Engineering an antibody against Salmonella YedD

The surface this antibody Fv covers on YedD, an uncharacterized lipoprotein of Salmonella typhimurium, consists mainly of a proline-rich C-terminal tail, a short helix and the loop leading into that helix.

Target: CAEVENYNDVVKTPAPAGLEGYWQSKGPQRKLVSPEAIASLVVTKEGDTLDCRQWQRVIALPGKLTMLSDDLTNVTVKRELYEIERDGNTLEYDGMTLQRVARPTPECAAALEKTPLPTPLPTPLP

Starting antibody: VH: QVQLQESGPGLVKPSQTLSLTCSFSGFSLNTGSYLVGWIRQPSGKGLEWLAHISYQGVTDYNPSLKSRLTISKDTSKNQVSLKITSVTAADTAVYFCARSSVYRLAFDSWGQGTLVTVSS VL: DIQMTQSTSSLSASVGDRVTITCRASQSIGNYLNWYQQKPGKAVKLLIYWASNLQSGVPSRFSGSGSGTDYTLTISSLQQEDFATYFCQQDDSLPYTFGQGTKLEIK

All structures and binding effects here are computed, and none has been measured. H: and L: mark heavy- and light-chain residues, numbered sequentially along each chain, and unprefixed residues belong to YedD. Initially, the heavy chain holds the tail from Pro120 to Pro124 and reaches the helix at Glu113, while the light chain meets Arg103, Pro106, Ala109 and Pro126.

The first mutant changes H:Ser33 to Asn in CDR-H1 and L:Asn53 to Lys in CDR-L2, and predicted binding is stronger. H:Asn33 keeps the serine's hydrogen bond to the Leu121 backbone and, being larger, also rests against that residue. Neither side chain at L:53 makes lasting contact. Both mutations enter the running best.

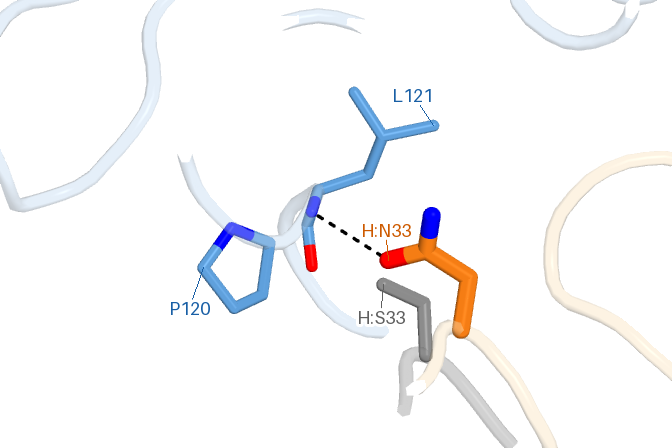
H:Ser33 to Asn beside Pro120 and Leu121, with the old side chain gray, the new one orange and target residues blue. Each close-up shows one of several predicted models, with close polar atoms joined by dashes; some don't hold up in repeat predictions, and the text doesn't count them.

Returning H:Asn33 to Ser, with L:Asn31 to Ser and L:Asp91 to Glu, is predicted to destabilize the complex. In CDR-L3, the longer glutamate preserves the salt bridge and backbone hydrogen bond to Arg103, and L:31 forms no stable contact either way. H:Ser33 only grazes Pro120 and Leu121, a plausible but unisolated cause.

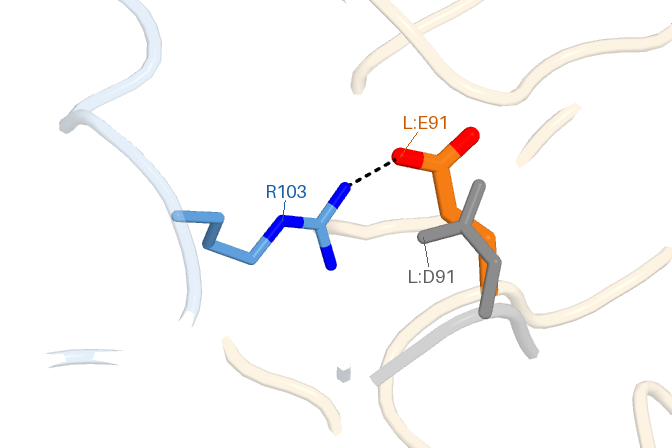
L:Asp91 to Glu beside Arg103.

With H:Asn33 to Ile alone, predicted binding is far weaker. No reliable bound arrangement emerges, so contacts cannot be compared. Isoleucine is branched and its side chain cannot hydrogen-bond, which probably suits the Leu121 backbone poorly.

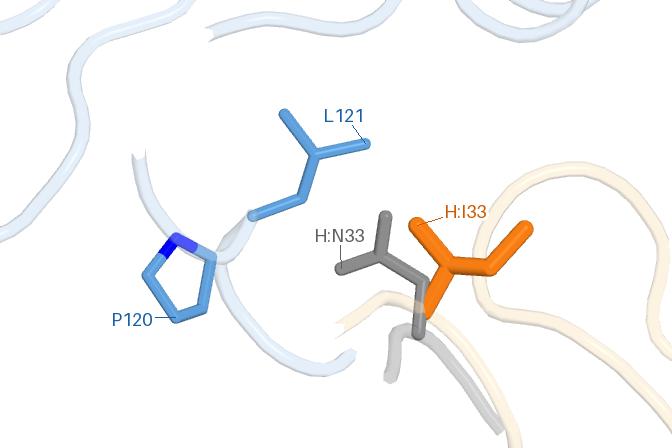
H:Asn33 to Ile with Pro120 and Leu121.

Pairing H:Asp60 to Met in CDR-H2 with H:Tyr103 to His in CDR-H3 weakens predicted binding. Methionine lies against Leu125 and Pro126, where aspartate only brushed the proline. Histidine gains a hydrogen bond to Glu113 and still touches Leu121, but loses tyrosine's contact with Leu112. The larger ring may fill this space better, though either mutation could be responsible.

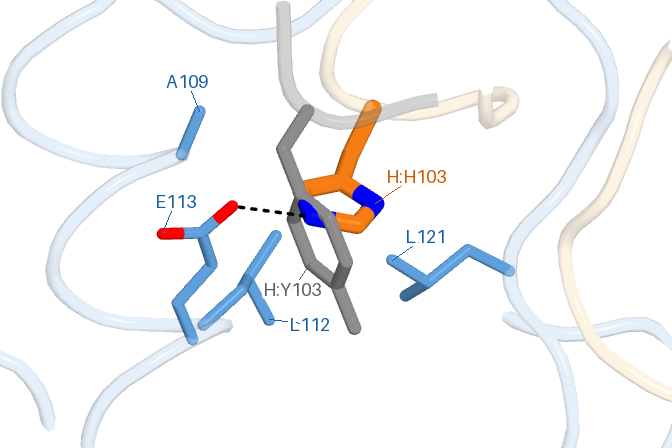
H:Tyr103 to His among Ala109, Leu112, Glu113 and Leu121.

Changing H:Gln56 to Thr in CDR-H2 is predicted to destabilize the complex slightly. Glutamine hydrogen-bonds to Glu20 and to both the side chain and backbone of Thr123. Threonine keeps only the bond to the Thr123 side chain, presumably for lack of reach.

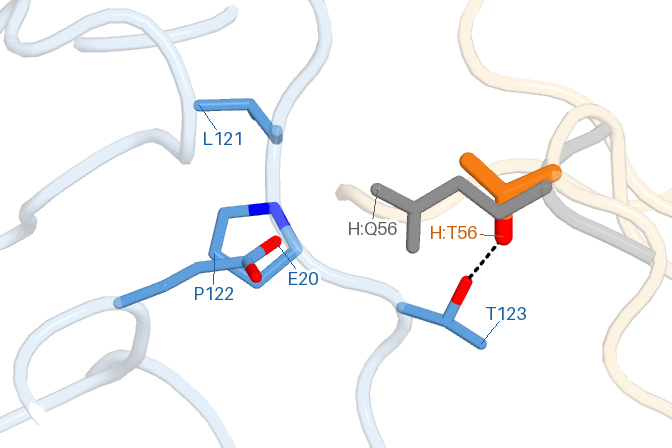
H:Gln56 to Thr near Glu20 and Thr123.

The next mutant combines H:Val58 to Ala, H:Val102 to Ser and L:Asn31 to Ser, and its predicted binding is much weaker. Alanine in CDR-H2 still meets Thr123, but serine in CDR-H3 hardly reaches Leu121 and Pro124, against which valine sat. Lost bulk along the tail is a likely explanation, even though H:Tyr55 gains backbone hydrogen bonds there.

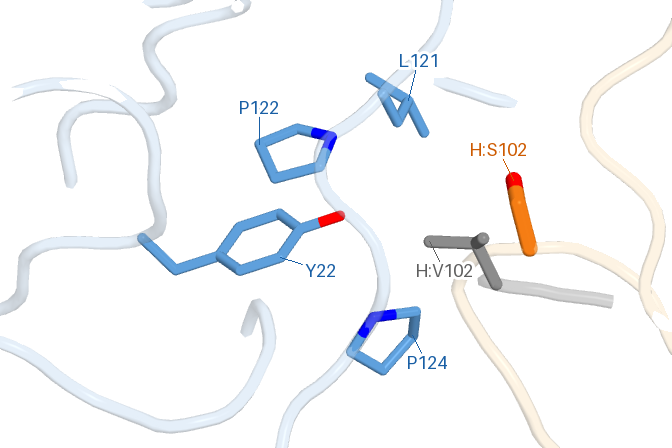
H:Val102 to Ser with Tyr22, Leu121, Pro122 and Pro124.

Reverting L:Lys53 to Asn leaves predicted binding essentially unchanged, and the running best keeps lysine. Neither residue engages YedD steadily, which points to H:Asn33 as the source of the first mutant's gain. Yet H:Asn33 loses its packing against Leu121 here at no evident cost, so that contact does not fully explain its advantage.

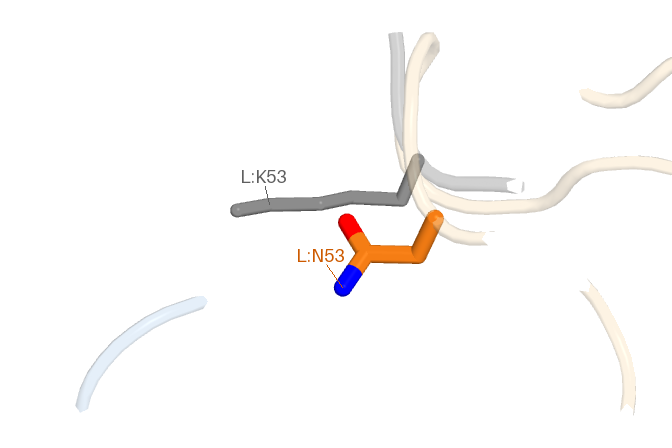
L:Lys53 to Asn, with no target residue near enough to draw.

Together, H:Gln56 to Tyr and L:Trp50 to Met are predicted to destabilize the complex. Tyrosine exchanges the bonds to Glu20 and Thr123 for bonds to Glu46 and the Pro120 backbone, and leans on Lys45 and Pro120. In CDR-L2, methionine retains Pro106 but loses Ala109, suggesting that it covers the helix less well than the broad tryptophan ring. The two effects cannot be separated.

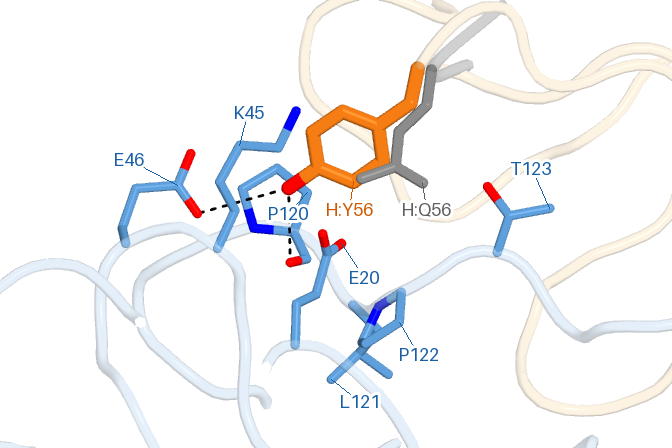
H:Gln56 to Tyr among Glu20, Lys45, Glu46, Pro120 and Thr123.

A mutant carrying H:Gln56 to Asp, H:Asp60 to Tyr and H:Arg104 to Ser is predicted to bind about as well as the running best, and is not retained. H:Asp56 bonds only to Thr123, and H:Ser104 trades the Glu113 salt bridge for a hydrogen bond from its backbone to Arg103. H:Tyr60 may compensate by spreading over Thr123, Leu125 and Pro126 and bonding to the Pro124 backbone.

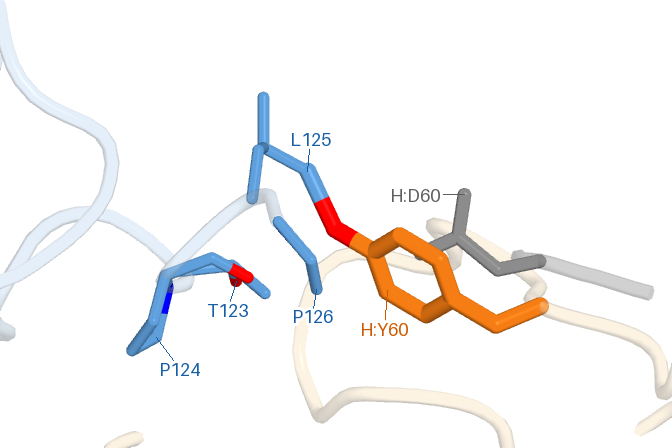
H:Asp60 to Tyr alongside Thr123 through Pro126.

H:Val102 to Thr is predicted to stabilize the complex slightly, and joins the running best. Threonine has nearly the same branched shape and preserves the packing against Leu121 and Pro124. Its hydroxyl gains no hydrogen bond to YedD, so the contacts leave this small benefit unexplained.

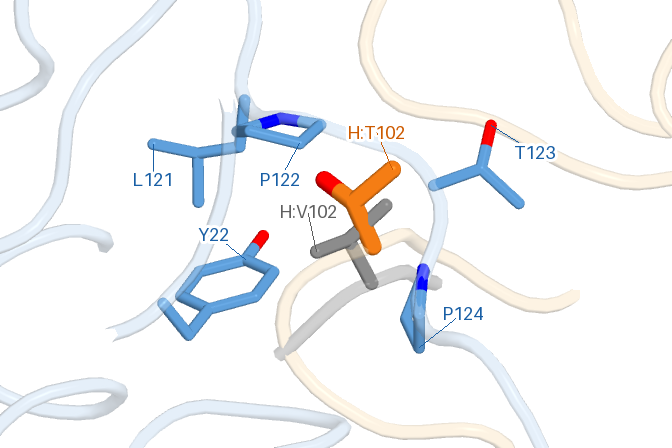
H:Val102 to Thr with Tyr22 and Leu121 through Pro124.

When H:Val58 to Ser, H:Tyr103 to His and L:Tyr32 to Gln are combined, predicted binding is far weaker. The antibody cannot be placed with confidence. The original side chains lay against Thr123, the helix with Leu121, and Arg103 with Pro106, respectively, so shrinking them all may remove too much nonpolar surface.

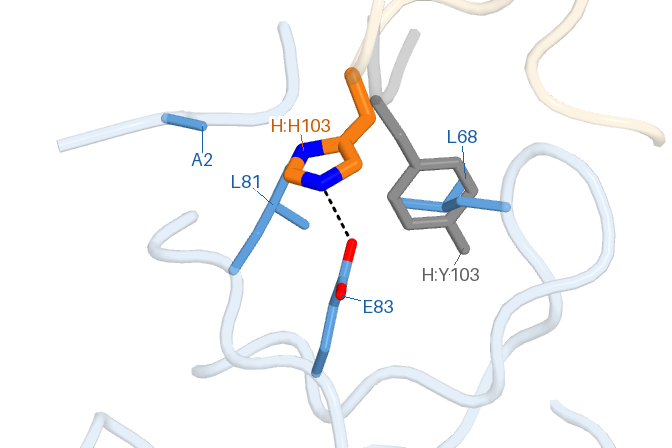
H:Tyr103 to His, with the old binder overlaid on the new pose, near Ala2, Leu68, Leu81 and Glu83.

Introducing H:Ser101 to Tyr, L:Asn31 to Ser and L:Leu94 to Gln strengthens predicted binding, and all three carry forward. Glutamine in CDR-L3 touches Pro126 as leucine did, while H:101 in CDR-H3 and L:31 in CDR-L1 still make no persistent contact. However, H:Thr102 now also meets Pro122 and Thr123, and H:Asn33 regains its packing against Leu121. The loops may settle differently along the tail, but no single mutation can take the credit.

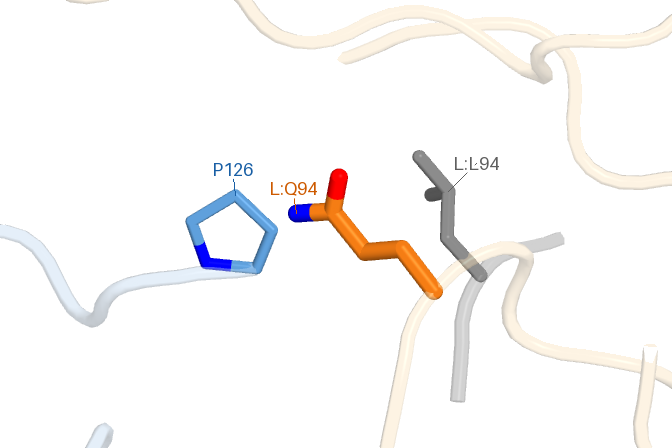
L:Leu94 to Gln beside Pro126.

On its own, H:Gln56 to Asp is predicted to destabilize the complex. The bonds to Glu20 and the Thr123 backbone disappear, as does the salt bridge from L:Asp91 to Arg103. Aspartate is shorter than glutamine and may repel Glu20, a cost that its companion mutations perhaps masked earlier.

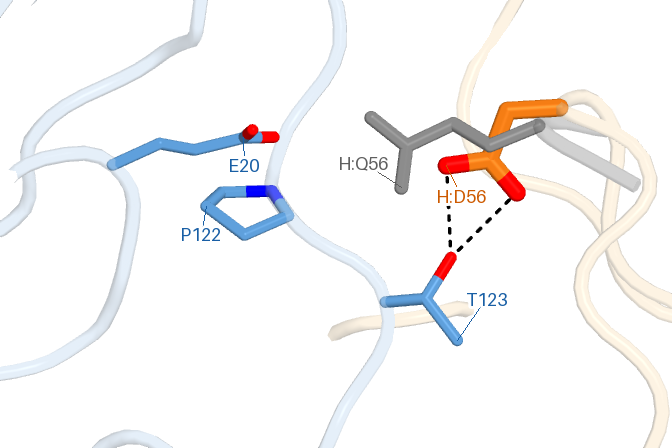
H:Gln56 to Asp near Glu20, Pro122 and Thr123.

Combining H:Asn33 to Ser with H:Thr102 to Ser gives weaker predicted binding. H:Ser33 keeps the bond to the Leu121 backbone but no longer packs there or on Pro120. H:Ser102 still touches Leu121 and bonds to the Pro122 backbone, but gives up packing from Pro122 to Pro124. The new bond apparently cannot repay the looser fit.

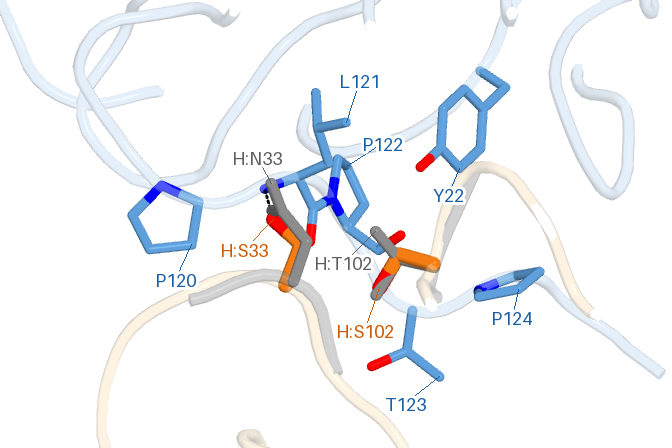
H:Thr102 to Ser and H:Asn33 to Ser with Tyr22 and Pro120 through Pro124.

The best design overall carries H:Asn33, H:Tyr101, H:Thr102, L:Ser31, L:Lys53 and L:Gln94, and its predicted binding is far stronger than that of the starting antibody.

Final antibody: VH: QVQLQESGPGLVKPSQTLSLTCSFSGFSLNTGNYLVGWIRQPSGKGLEWLAHISYQGVTDYNPSLKSRLTISKDTSKNQVSLKITSVTAADTAVYFCARSYTYRLAFDSWGQGTLVTVSS VL: DIQMTQSTSSLSASVGDRVTITCRASQSIGSYLNWYQQKPGKAVKLLIYWASKLQSGVPSRFSGSGSGTDYTLTISSLQQEDFATYFCQQDDSQPYTFGQGTKLEIK

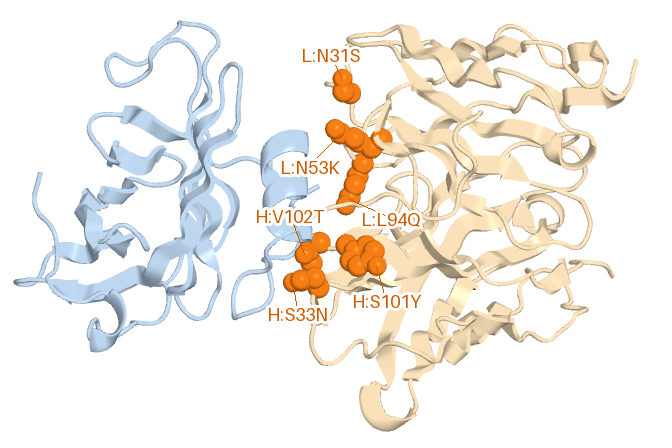
The final complex, with YedD pale blue, the antibody pale orange and side chains that differ from the start as orange spheres.

The predictions favor a binder that fits closely along Pro120 to Pro124 while hydrogen-bonding to the tail's backbone. That means a small polar residue at H:33, preferably asparagine, a long neutral amide at H:56 to span Glu20 and Thr123, and a branched threonine or valine at H:102. Less directly, since these changed only in combinations, they favor keeping H:Val58, aromatic rings at H:103, L:32 and L:50 against the helix, and an acid at L:91 facing Arg103. They argue against isoleucine at H:33, shorter or acidic residues at H:56, and trimming several packing side chains at once, even when new hydrogen bonds appear in exchange.